A binder for this site on a PLD phosphodiesterase domain-containing protein from the FCB group had to reconcile two kinds of chemistry. Aromatic and aliphatic side chains lay among acidic ones, so covering the nonpolar surface risked stripping water from charged groups without offering them new partners. All structures and outcomes described here were computed predictions, and binding was never measured.

The target sequence was: MKISNASFLGVGIKPVFDGEYYPTIIQLIRSADHQCYCSIFIIDHNLKNDADLLVDQILIELANAKWRGVDVKLLIGGSRDNAQIRKTAILAAERAKKLALDYRLASASKNNSNHSKLVIVDNYVLTGSHNWSRGMFGEETQDSVLLENGALAVALTQYFTENWNKSEQHEYDVSL

The starting minibinder, 66 residues long, was: MSEKELEKIFEKAIEAEENGKKFTAEEFTDLTILYALYLTNNAKSELAKKLLKKLRKIYYEIYYGN

This design, the current lead at the outset, met the target mainly through its second and third helices. Each mutant was made from the current lead and compared with it, and swaps were carried forward only where stated. Swapped residues always belonged to the binder.

The first mutant, with alanine in place of Thr32 and lysine in place of Asn41, was predicted to be deleterious. On the second helix, Thr32 had hydrogen-bonded to target Tyr22 and rested against target Leu54, whereas Asn41 had no stable partner. Alanine could not supply that bond, but the mutant's placement was too uncertain to establish a cause.

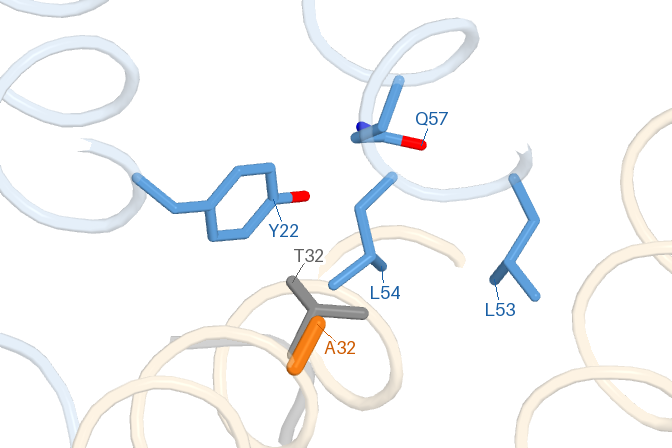
Alanine (new side chain, orange) in place of Thr32 (old side chain, gray), with target Tyr22 and Leu54 (blue). The close-ups each come from a single predicted structure, whose polar contacts are dashed; a bond that most other predictions lack is treated as absent in the text.

Glutamine in place of Glu26, serine in place of Thr29, leucine in place of Asp30 and isoleucine in place of Thr32 were together predicted to be strongly deleterious. Thr29, Asp30 and Thr32 had made polar links to target Gln57, Arg30 and Tyr22, respectively. No reliable binding mode emerged, perhaps because several links orienting the second helix were disturbed at once.

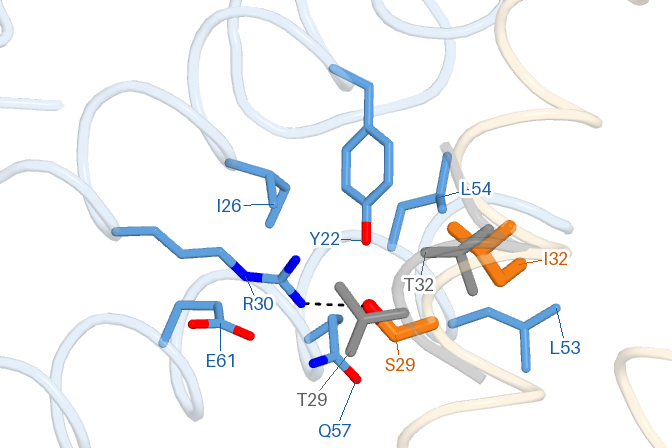
Isoleucine in place of Thr32 and serine in place of Thr29, with target Tyr22 and Gln57.

The prediction was neutral for methionine in place of Asp30 with asparagine in place of Tyr64. The salt bridge from Asp30 to target Arg30 disappeared, but binder Glu26 formed one instead, which may have compensated. Tyr64, on the third helix, had only grazed target Arg95 and had little contact to lose.

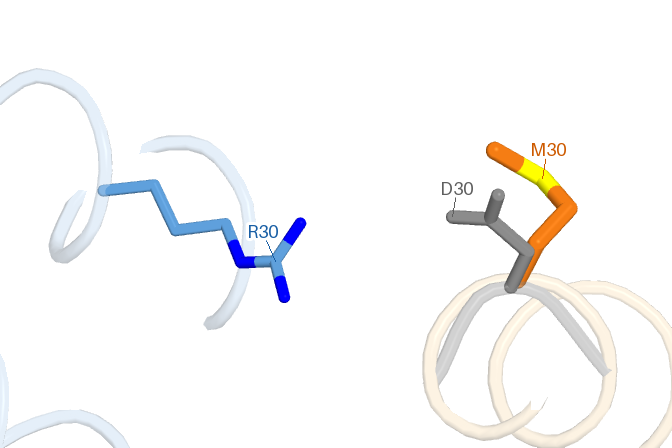
Methionine in place of Asp30, beside target Arg30.

A mutant carrying valine in place of Phe28, leucine in place of Ile33, isoleucine in place of Ala36 and leucine in place of Ala43 was predicted to be strongly deleterious. Phe28 had covered target Leu53 and Gln57, while Ala36 had nestled against target Tyr22 and Pro23. The complex was poorly defined, but shrinking one side chain and enlarging the other could have spoiled the fit despite preserving hydrophobicity.

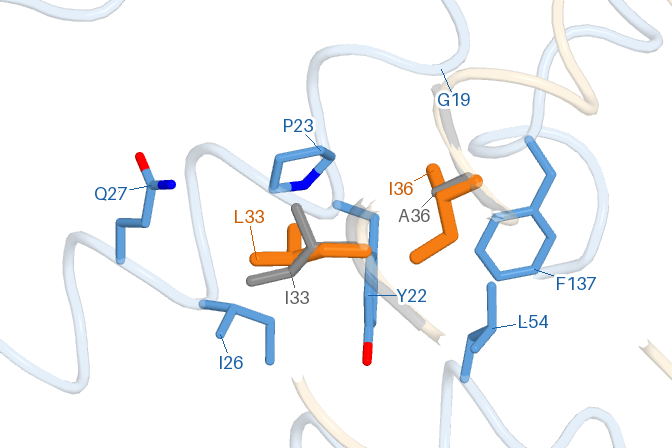
Isoleucine in place of Ala36 and leucine in place of Ile33, overlaid on the current lead's pose near target Tyr22 and Pro23.

Tryptophan in place of Thr32, paired with tyrosine in place of Thr40, was predicted to be deleterious. Thr32 had sat against target Tyr22 and Leu54, and Thr40 had skimmed target Gly19, Phe137 and Gly138. Large rings may have crowded this helix face, although no dependable structure showed it.

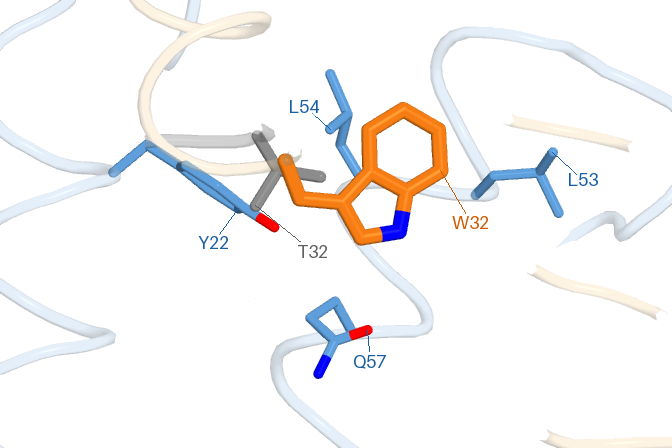
Tryptophan in place of Thr32, with target Tyr22 and Leu54.

With phenylalanine in place of Glu26 and isoleucine in place of Ala43, the predicted effect was neutral. The new ring leaned on target Arg30, and Ile43, in the binder's loop, reached target Phe137 as well as Glu139. Added nonpolar contact, much of it with charged residues, thus brought no evident advantage.

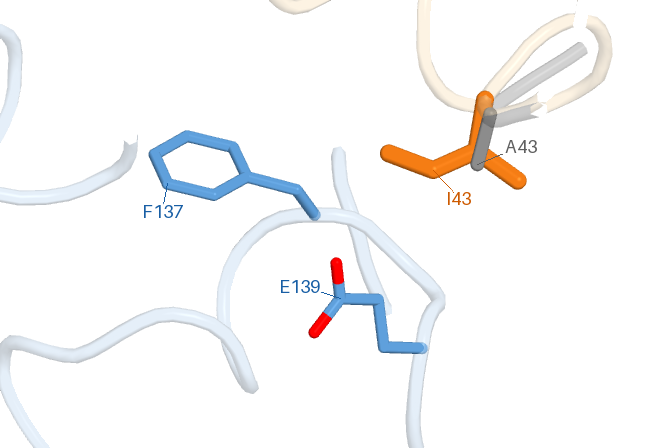
Isoleucine in place of Ala43, with target Phe137 and Glu139.

Serine in place of Leu39 with phenylalanine in place of Leu55 was predicted to be strongly deleterious. Leu39 had lain against target Phe137, while Leu55 had only brushed target Leu53. Lost cover for Phe137 or extra bulk on the third helix might explain why the binder found no convincing position.

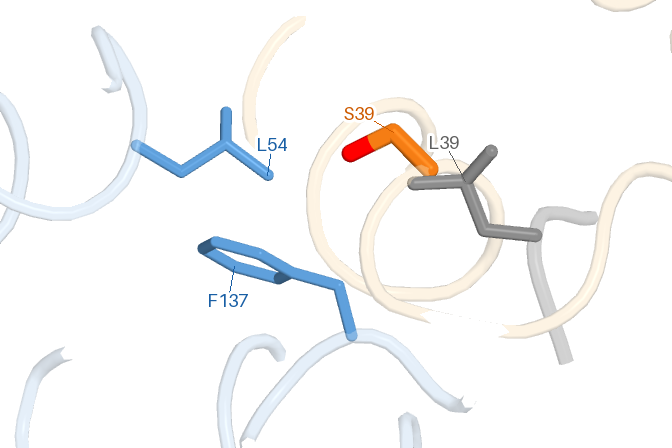
Serine in place of Leu39, overlaid on the current lead's pose near target Leu54 and Phe137.

For proline in place of Leu55 and tyrosine in place of Arg56, the prediction was again strongly deleterious. Arg56 had hydrogen-bonded to the backbone of target Asn49. Proline lacks the amide hydrogen that a helix relies on and may have distorted the third helix, though the mutant's contacts remained uncertain.

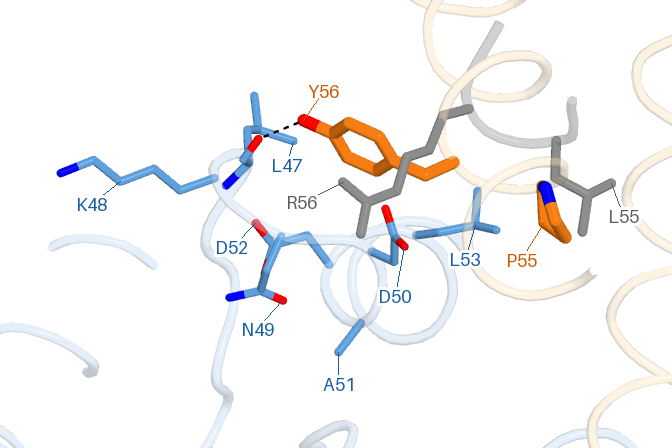
Tyrosine in place of Arg56 and proline in place of Leu55, with target Asn49, Asp50 and Leu53.

Combining aspartate in place of Phe28, glycine in place of Ala36, and leucine in place of both Tyr59 and Tyr63 was predicted to be strongly deleterious. The aromatic residues had collectively covered target Leu53, Asp56, Gln57 and Ile60. No trustworthy complex resulted, plausibly because the rings were gone and a carboxylate had entered a partly hydrophobic contact.

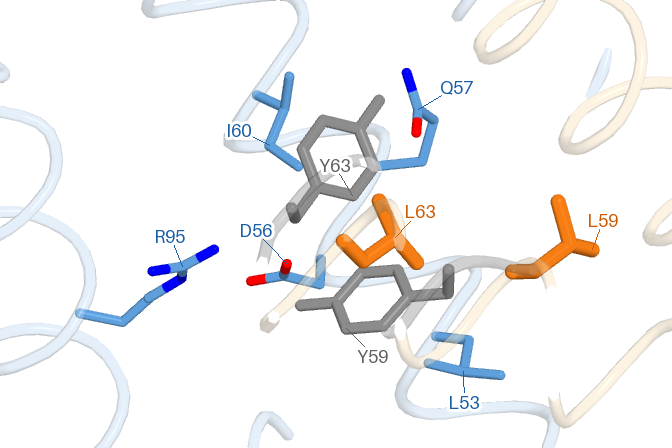
Leucine in place of Tyr59 and Tyr63, with target Leu53, Asp56 and Ile60.

Aspartate in place of Thr29, isoleucine in place of both Thr32 and Leu39, and lysine in place of Tyr59 gave a mutant predicted to be deleterious. The swaps removed hydroxyls that had bonded to target Gln57, Tyr22 and Asp56, and reshaped the side chain facing target Phe137. Without a reliable pose, the new contacts could not be read.

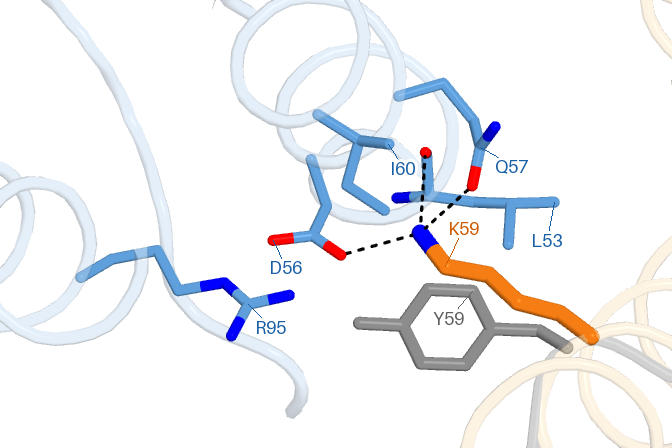
Lysine in place of Tyr59, with target Leu53 and Asp56.

Leucine in place of Thr32, phenylalanine in place of Tyr35, glycine in place of Ala43 and asparagine in place of Tyr63 were jointly predicted to be strongly deleterious. Thr32 and Tyr35 had touched target Leu54, and Tyr63 had covered target Ile60. The new arrangement was uncertain, but every mutant enlarging binder position 32 had fared poorly, suggesting limited room there.

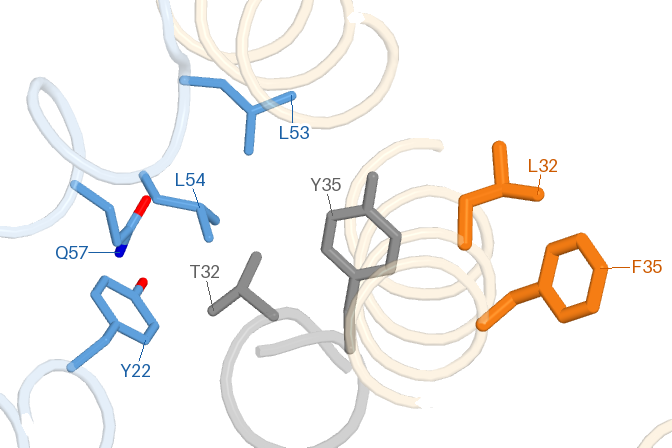
Leucine in place of Thr32 and phenylalanine in place of Tyr35, overlaid on the current lead's pose near target Tyr22 and Leu54.

Asparagine in place of Leu39, with histidine in place of Tyr60, was predicted to be beneficial. Where leucine had pressed against target Phe137, asparagine hydrogen-bonded to its backbone. Binder Tyr35 and Ala36 now contacted Phe137, and binder Ile33 reached target Tyr22, suggesting a better-seated second helix. Neither residue at position 60 engaged the target steadily, although an indirect contribution remained possible. Both swaps passed into the current lead.

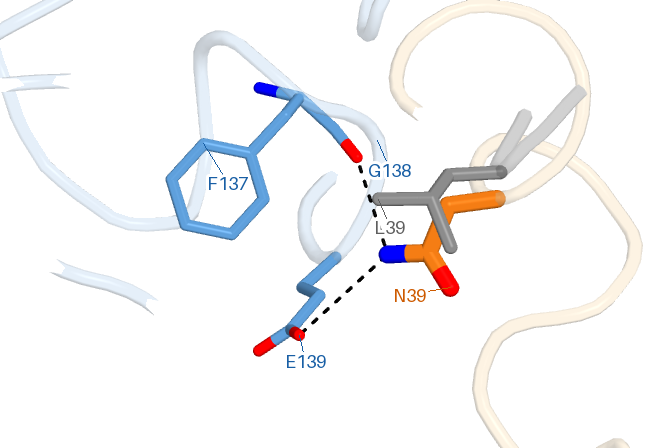
Asparagine in place of Leu39, with target Phe137, Gly138 and Glu139.

A mutant with lysine in place of both Asn19 and Leu34, alanine in place of Thr32 and phenylalanine in place of Tyr59 was predicted to be beneficial. Tyr59 had touched target Leu47 and hydrogen-bonded to target Asp56. Phe59 instead lay across target Leu53, Asp56, Gln57 and Ile60, perhaps freed by losing its hydroxyl, while binder Tyr64 bonded to Asp56. Ala32 kept contact with target Tyr22 without a hydrogen bond, so alanine was tolerated here despite the first mutant's outcome. Neither lysine had a steady target partner, and binder Tyr35 and Leu37 lost packing. No swap could be credited alone, and all entered the current lead.

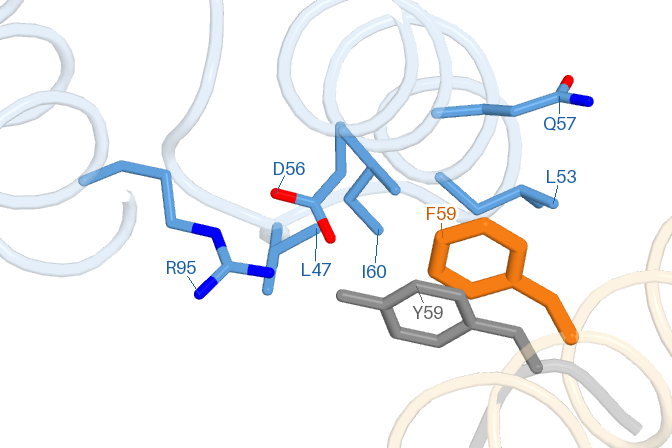
Phenylalanine in place of Tyr59, with target Leu53, Asp56, Gln57 and Ile60.

For arginine in place of Ala43 and leucine in place of His60, the predicted effect was beneficial. Alanine had scarcely reached target Gly138. Arginine formed a salt bridge with target Asp18 and hydrogen-bonded to target Thr141 and the backbone of target Gly138 and Glu140, while binder Tyr35 gained a bond to target Glu139. A long, cationic hydrogen-bond donor seemed suited to this acidic loop, whereas position 60 still had no stable target contact. This mutant became the current lead.

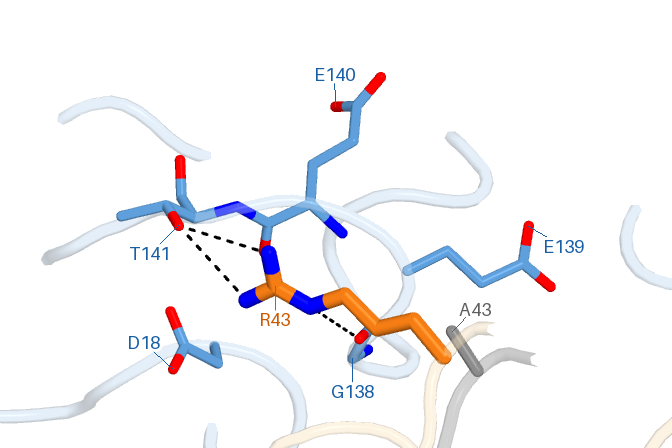
Arginine in place of Ala43, with target Asp18, Gly138, Glu140 and Thr141.

Serine in place of both Thr40 and Arg43 was predicted to be neutral. The arginine network vanished, along with the bond from binder Tyr35 to target Glu139, while position 40 exchanged contact with target Asp18 for a hydrogen bond to the backbone of target Gly19. Either that bond compensated, or arginine mattered less than its contacts implied and binder Leu60 had contributed to the preceding gain.

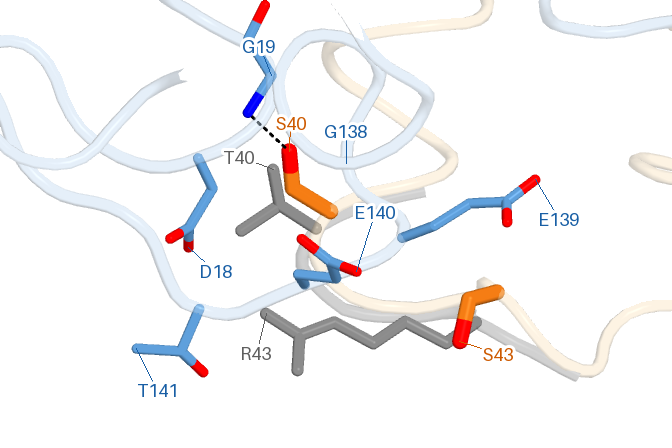
Serine in place of Arg43 and Thr40, with target Asp18, Gly19 and Gly138.

Tryptophan in place of Tyr35, serine in place of Ala36, and glutamine in place of both Leu52 and Tyr63 were predicted to be deleterious as a set. Trp35 traded the bond to target Glu139 for packing against target Leu54 and Phe137, Ser36 bonded to the backbone of target Gly19, and Gln63 still touched target Ile60. Gln52, however, largely withdrew from target Asp50 and Ala51, and binder Lys53 lost its salt bridge to Asp50. The losses apparently outweighed the gains.

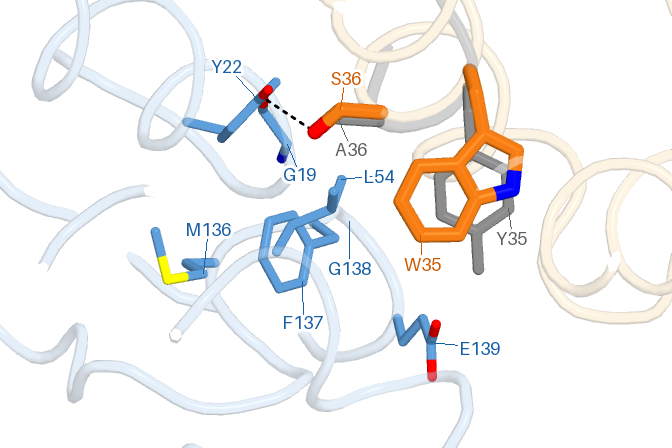
Serine in place of Ala36 and tryptophan in place of Tyr35, with target Gly19, Leu54, Phe137 and Glu139.

Leucine in place of Phe28 with glycine in place of Ala32 was predicted to be deleterious. Phe28 had packed against target Leu54, and Ala32 against target Tyr22 and Leu54, but their smaller replacements made only glancing contacts. Binder Thr29 and Tyr35 also lost their hydrogen bonds to the target, consistent with an underfilled interface or a helix loosened by glycine.

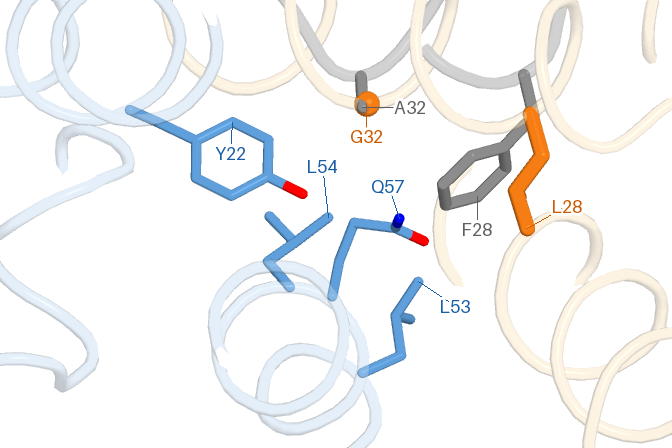
Leucine in place of Phe28 and glycine in place of Ala32, with target Tyr22, Leu54 and Gln57.

With isoleucine in place of both Tyr35 and Thr40, the prediction was strongly deleterious. Ile35 could not bond to target Glu139 and hardly reached target Phe137, while position 40 shifted from target Asp18 to Glu20. Binder Arg43 lost its bond to the backbone of target Glu140, and binder Lys53 its salt bridge to target Asp50. Branched nonpolar groups probably suited this acidic edge poorly.

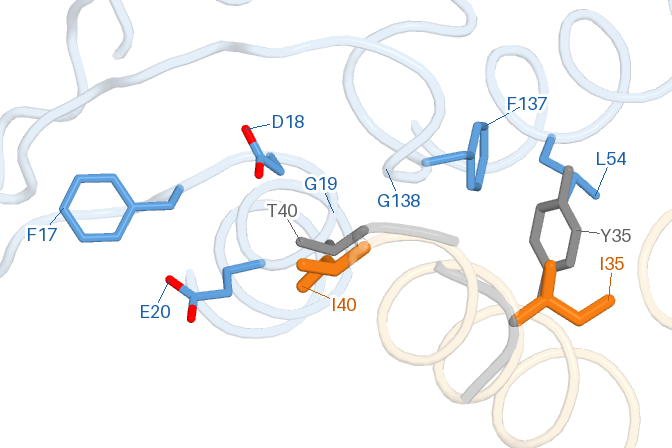
Isoleucine in place of Thr40 and Tyr35, with target Asp18, Glu20 and Phe137.

The best design, predicted to be far better than the start, carried Lys19, Ala32, Lys34, Asn39, Arg43, Phe59 and Leu60.

Its sequence was: MSEKELEKIFEKAIEAEEKGKKFTAEEFTDLAIKYALYNTNNRKSELAKKLLKKLRKIFLEIYYGN

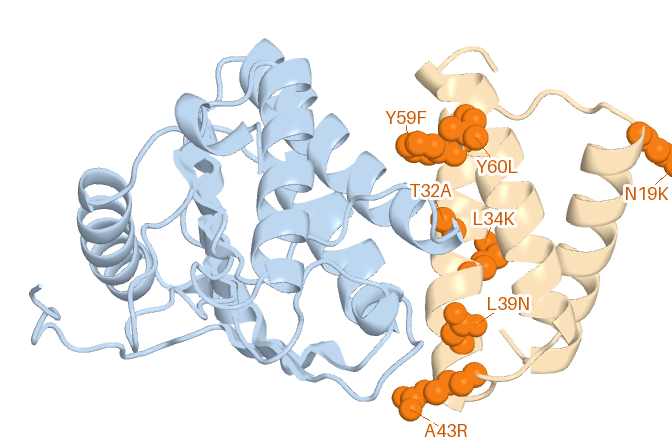
The whole final complex, with the target pale blue, the binder pale orange and side chains differing from the start as orange spheres.

Overall, the predictions favored a closely fitted nonpolar center. Binder Phe28, Phe59 and Tyr63 laid aromatic rings against target Leu53, Leu54 and Ile60, while alanines at binder positions 32 and 36, alongside Ile33, fitted against target Tyr22. Around this center they favored polar partners: binder Thr29 for target Arg30 and Gln57, Tyr35 for target Glu139, Asn39 for the backbone of target Phe137, and Tyr64 for target Asp56. Binder Lys53 and Arg56 matched the charge of target Asp50, and Arg43 that of target Asp18, although serines at positions 40 and 43 together served about as well.

The predictions disfavored mutants with bulk at binder position 32, glycine at 32 or 36, nonaromatic residues at 28, 59 or 63, large hydrophobic groups at 40, or proline in the third helix. Because every mutant combined swaps, each of these preferences remained an inference.